Designing a minibinder against a nucleotidyltransferase domain

A tryptophan on a target helix, with leucine, tyrosine and methionine nearby, marks this site on a nucleotidyltransferase domain-containing protein from the Bacteroidota/Chlorobiota group.

Target sequence: MDQAAVLEIVHRYAEAIREKFEFNRLFLFGSYAKGSFHEDSDIDIAVVFSDFDNALYMQWELMRLRRDLDIRIEPHPFRERDFEVSNPLVHEILQSGLEIKAEKVQH

Starting binder, 80 residues: MSFRDLVRLLAAAIRLIRNGQATPAESIQFFIDIGDDENLKSRLREAKKEYPGDREMQAFVVAAYAAMVKRQQRELRAAQ

Structure prediction before any mutation:
Amino acid sequence: MDQAAVLEIVHRYAEAIREKFEFNRLFLFGSYAKGSFHEDSDIDIAVVFSDFDNALYMQWELMRLRRDLDIRIEPHPFRERDFEVSNPLVHEILQSGLEIKAEKVQH
Amino acid sequence: MSFRDLVRLLAAAIRLIRNGQATPAESIQFFIDIGDDENLKSRLREAKKEYPGDREMQAFVVAAYAAMVKRQQRELRAAQ
């Protein structure tokens, strides 16, 4: 699967999330963002929310939303207060991730 | 929930606890909520005796037990 096909999946996933939750930012990161992917690579997606109560429940909800799209999606929820560069994963997301912005109109 | 989903949730729980985004108690409660309630409570009591003061290991053991139960349920359904 090429990067363009992955970006289409990521946009659909963002839409699916928006139907149930409000999020502030969404990033593709990891191997697909860096171009170092293979057919079994996870599609790592970070989703930044203002807040949520239980991170395990948010993780579970995000995993449920991938079922009609692609089971390789690996969601990573963050509260805004946790989305800081002191976390090495957040540093990677901000350095090499691709932010998905809602600028395109989806049909 | 599939066994693969439970394994991924276990990995995510460890990551979230390490990053300070979740506590072991939150993880334990989540896996109790999605599993067989009485068996998971019993397993947690055993884990507290086996790993006193180690809440991360207690959470891991409970999550692993929940995954095993879901795998057994899947195998029984496939045998019908």

All structures here are computed, and effects on binding are inferred from them rather than measured.

The starting binder lays helices 1 and 2 against target L56, Y57, W60 and M63, and forms salt bridges with target D42, R66, R67 and E74. Mutations are always in the binder, and the residues they touch are the target's. Each mutant is compared with the parent, the best design so far.

1. We change R to S at position 8 (helix 1) and Q to M at 21 (a loop). R8 bridges to D42 and E74 but sits near the like-charged R66, while Q21 hydrogen-bonds to the P77 backbone. The mutant should bind more tightly, and becomes the parent. S8 rests on M63, and M21 keeps glutamine's packing against F78 and D82. Nonpolar methionine may suit that aromatic neighbor, though either mutation could be responsible.

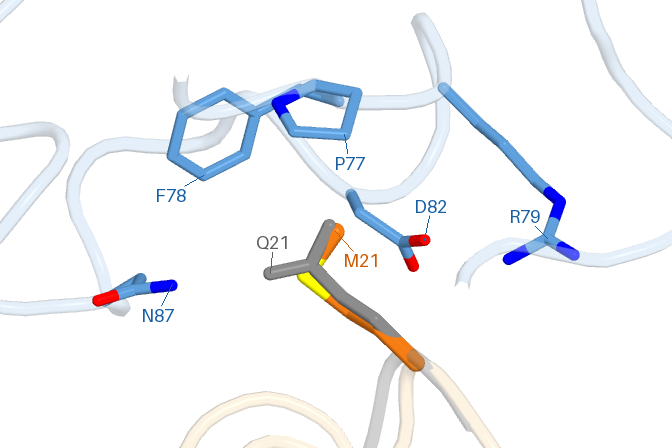
Q to M at 21 near target P77, F78 and D82, with the old side chain gray, the new orange and target residues blue. Dashes in these pictures mark polar contacts in a single prediction; the text counts only contacts that most of the models share.

2. Next come R to Q at position 15 and N to L at 19 (helix 1), with F to V at 31 (helix 2). R15 grazes H76, N19 grazes N87, and F31 packs against L56. Predicted binding falls steeply. No reliable complex emerges, so the cause is unclear.

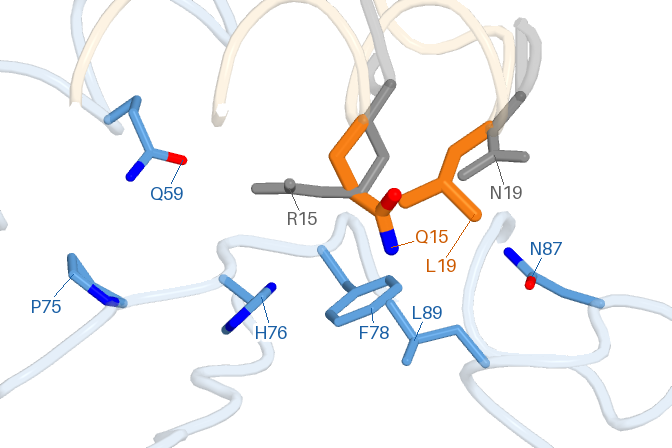
R to Q at 15 and N to L at 19, near target H76 and N87.

3. This mutant has D to E at position 5 and S to K at 8, both in helix 1. D5 touches W60 and M63 and pairs with R66, while S8 touches M63. Modelled engagement wanes sharply. E5 pairs with R67, and K8 with D42 and E74, close to R66. The new salt bridges may not repay the lost packing in this parent.

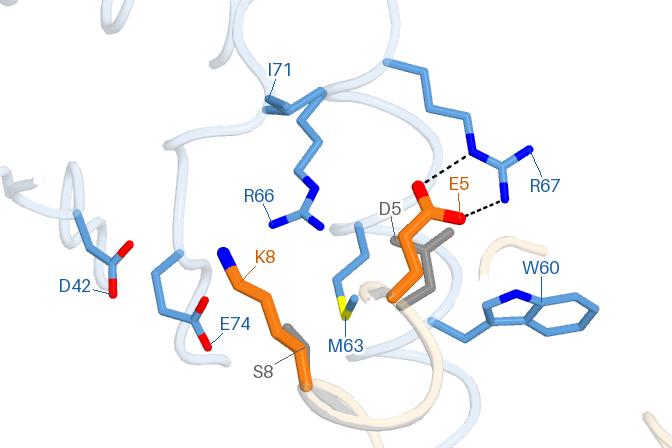
S to K at 8 and D to E at 5, near target D42, R66, R67 and E74.

4. We change A to S at position 13 (helix 1), M to F at 21 and F to Y at 30 (helix 2). A13 touches L56, M21 touches F78 and D82, and F30 spans L56, Y57 and W60. The mutant should bind far less tightly. S13 hardly reaches L56, F21 loses F78, and Y30 keeps only L56. Lost aromatic packing is a plausible cause.

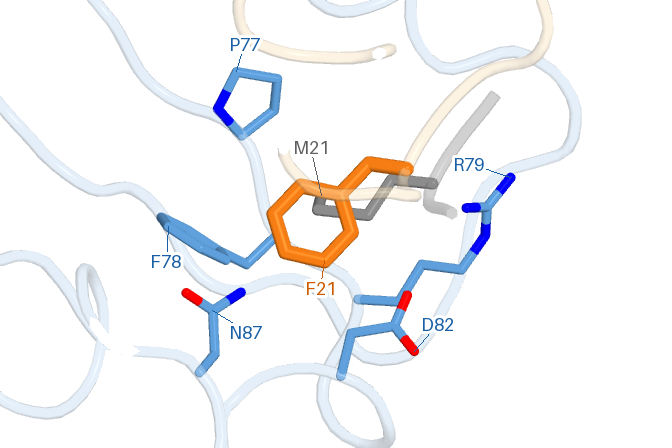
M to F at 21, near target F78 and D82.

5. Here D to E at position 5 accompanies L to I at 16 (helix 1). D5 contacts W60, M63 and R66, and L16 contacts A55. Predicted binding goes down. I16 extends to L56 and Q59, but E5 trades aspartate's contacts for R67. Binder M1 and S8 also leave W60 and M63, so thinner coverage there may matter.

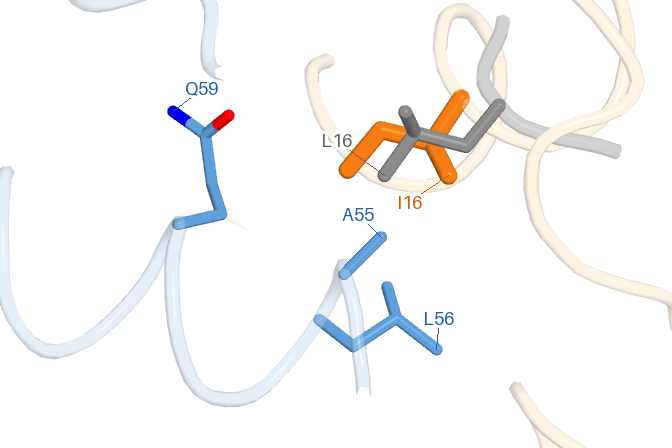
L to I at 16, near target A55, L56 and Q59.

6. Consider R to M at position 4 (helix 1) with F to A at 31. R4 touches I71 and lies near R66, and F31 touches L56. Computed engagement drops heavily, with no dependable placement of the binder. Both mutants that shrink F31 fare this way, hinting that its bulk supports the interface or the fold.

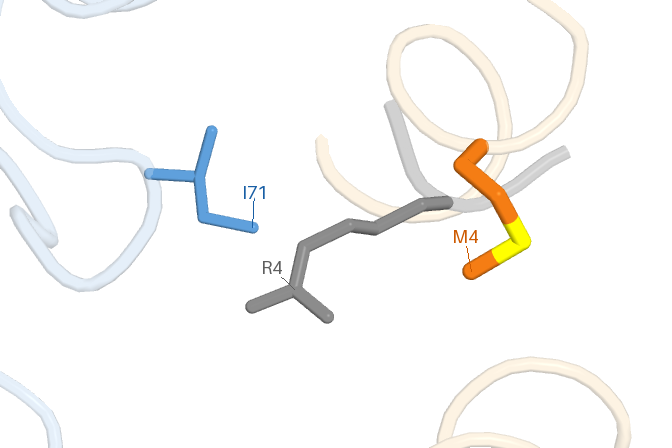
R to M at 4, near target I71.

7. We change A to S at position 12 (helix 1) and E to W at 26 (helix 2). A12 packs against Q59, and E26 skims D53 and N54. The mutant should bind much more weakly. Its docking is uncertain, so contacts cannot tell us whether the hydroxyl or the large ring is at fault.

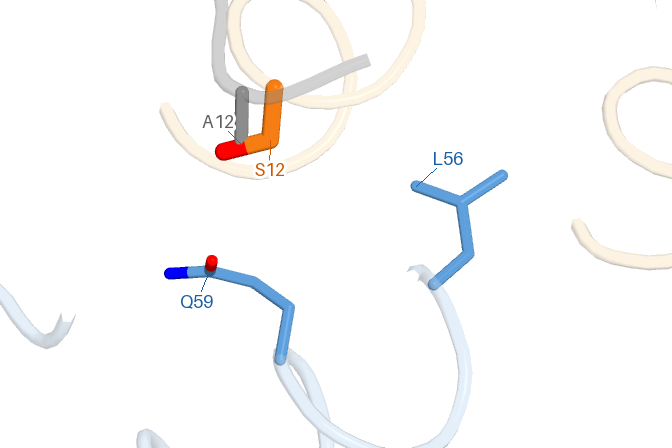
A to S at 12, near target L56 and Q59.

8. Now L to I at position 16 is paired with P to A at 52 (a loop). L16 touches A55, and P52 has no lasting target contact. Predicted binding rises, giving a new parent. I16 adds Q59, binder A22 gains L56, and A52 stays off the interface. Branched isoleucine may fit better, but mutant 5 also carries it and also loses the M1 and S8 contacts, so the accompanying mutation appears to matter.

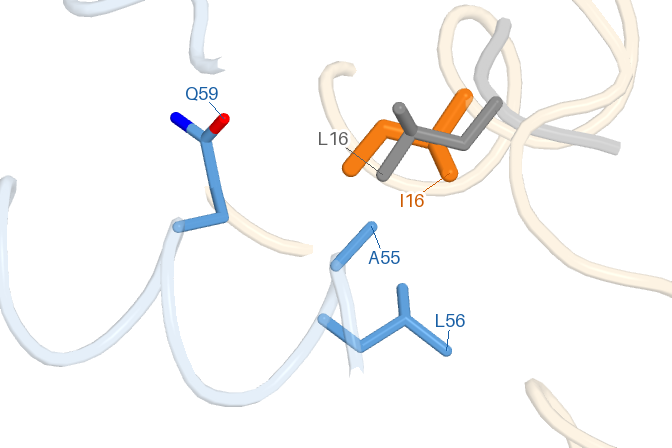
L to I at 16, near target A55, L56 and Q59.

9. We combine D to E at position 5, S to K at 8 and S to T at 27 (helix 2). In this parent, D5 and S8 only brush M63 and R66, and S27 brushes L56. Modelled engagement intensifies, and all three mutations are carried forward. E5 pairs with R67, K8 pairs with D42 despite nearby R66, T27 packs against L56, and binder M1 regains W60. Compared with mutant 3, positions 5 and 8 have little packing to lose, and threonine's extra methyl may also help.

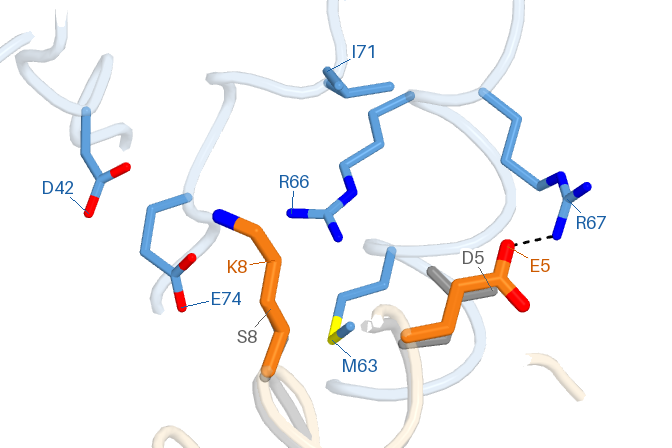
S to K at 8 and D to E at 5, near target D42, R66 and R67.

10. This mutant has E to A at position 5 and D to E at 33 (helix 2). E5 bridges to R67, and D33 scarcely reaches Y57. It should bind about as well as the parent, which we keep. A5 gives up the bridge, while the longer E33 hydrogen-bonds to Y57. Either the effects cancel or neither matters much.

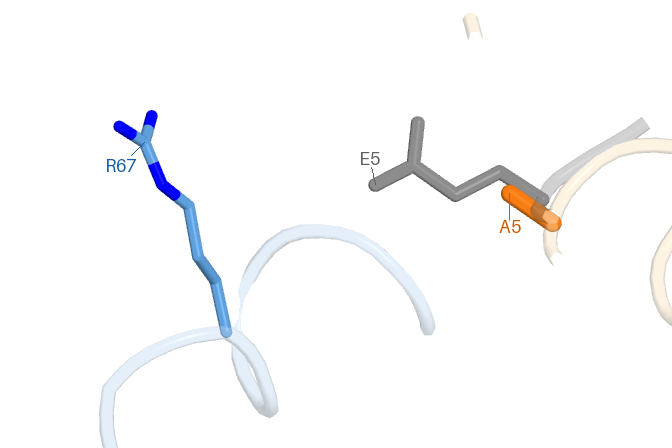
E to A at 5, near target R67.

11. We change R to K at position 15, F to Q at 30 and I to R at 34 (helix 2). R15 pairs with E74 and lies against H76, while F30 and I34 cover Y57 and W60. Predicted binding plunges, and the model finds no convincing arrangement. Polar side chains probably suit this aromatic patch poorly.

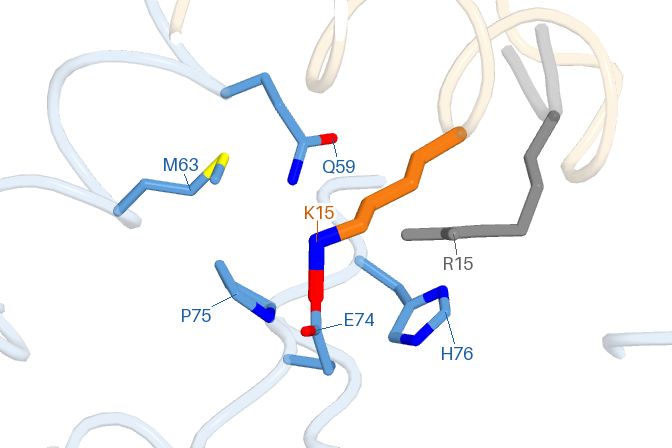
R to K at 15, near target E74 and H76.

12. Next are R to M at position 15, A to G at 22 (a loop) and I to A at 34. R15 holds E74 and H76, A22 touches L56, and I34 touches Y57 and W60. Computed engagement fades greatly. None of the replacements keeps a stable contact, as might be expected from removing a charge and trimming nonpolar side chains.

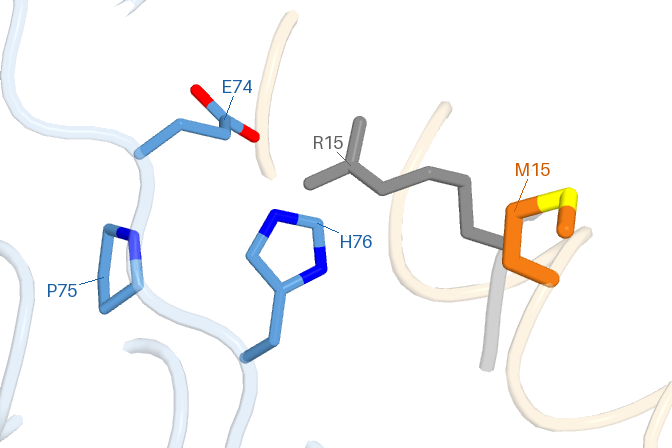
R to M at 15, near target E74 and H76.

13. We change M to Q at position 21 and E to R at 46 (helix 3). M21 packs against F78 and D82, while E46 is off the interface. The mutant should bind less tightly. Q21 hydrogen-bonds to P77 and R79 but loses D82, and R46 stays clear of the target. With mutant 1, this suggests a preference for methionine, although R46 could act indirectly.

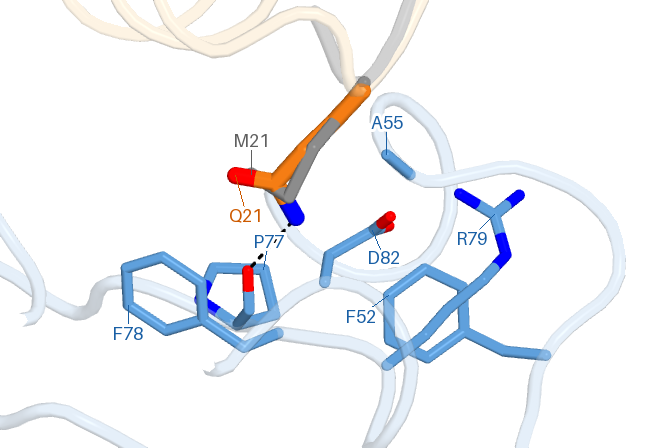
M to Q at 21, near target P77, F78, R79 and D82.

14. Helix 1 receives L to F at position 9, A to K at 12 and A to P at 13. L9 lies against W60 and M63, A12 meets Q59, and A13 grazes L56. Predicted binding drops steeply, without a trustworthy complex. The larger side chains may crowd the interface, and proline tends to break helices.

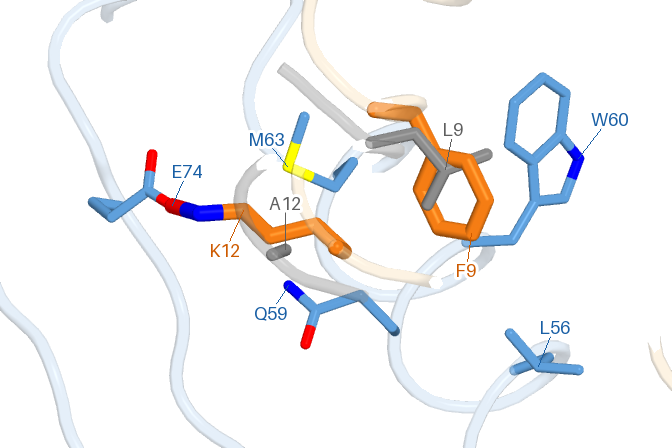
L to F at 9 and A to K at 12, near target Q59, W60 and M63.

15. We change E to W at position 5, K to G at 8 and R to Y at 15. The old residues pair with R67, D42 and E74, respectively. Modelled engagement wanes drastically, and the binder has no clear placement. Losing these charges together may be too costly, and glycine may loosen the helix.

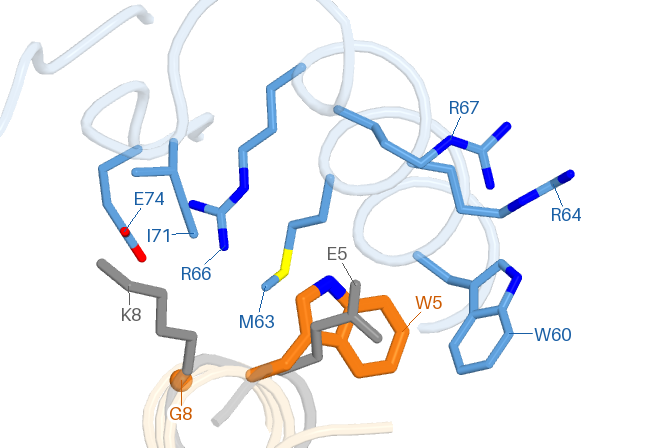
K to G at 8 and E to W at 5, near target R66, R67 and E74.

16. This mutant has A to V at position 13, E to M at 26 and I to F at 34. A13 and E26 skim L56, and I34 contacts Y57 and W60. It should bind far less tightly. V13 now packs against L56, but binder T27 loses that contact, M26 stays marginal, and F34 keeps only W60. Added bulk may disturb the fit.

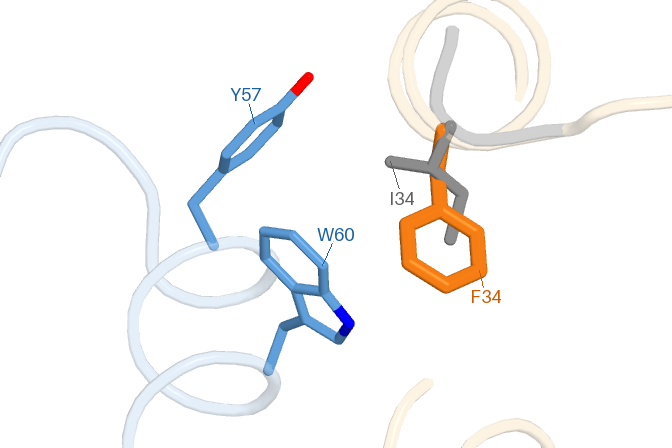
I to F at 34, near target Y57 and W60.

The best design overall is mutant 9, which inherits from mutants 1 and 8. It has a confidently modelled interface and is predicted to bind far better than the start.

Final sequence: MSFRELVKLLAAAIRIIRNGMATPAETIQFFIDIGDDENLKSRLREAKKEYAGDREMQAFVVAAYAAMVKRQQRELRAAQ

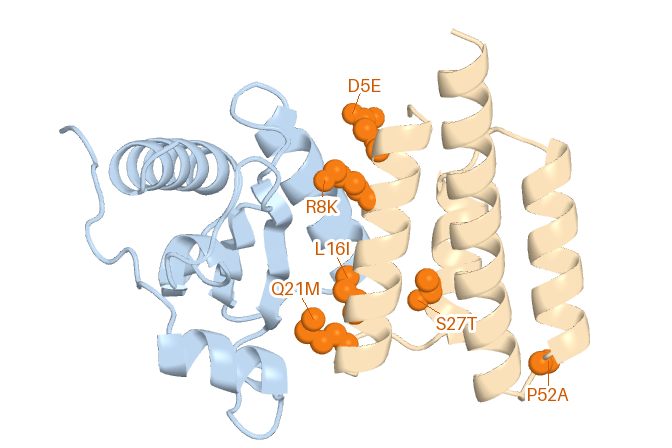
The final complex, with the target pale blue, the binder pale orange and side chains differing from the start as orange spheres.

What does this target want? The predictions favor close nonpolar packing on target L56, Y57, W60 and M63, supplied by binder L9, F30 and I34, with A22 and T27 also on L56. They favor small residues at binder positions 12 and 13, I16 beside target A55 and Q59, and flexible M21 against target F78.

At the charged edge they favor binder R15 facing target E74, since every mutant replacing it fares much worse. The salt bridges from binder E5 and K8 appear helpful only in some settings, and that of E5 may be dispensable.

The predictions discourage polar replacements at binder positions 30 and 34, shrinking F31, and adding bulk or proline in the middle of helix 1. Because no mutation is tested alone, each preference remains an inference.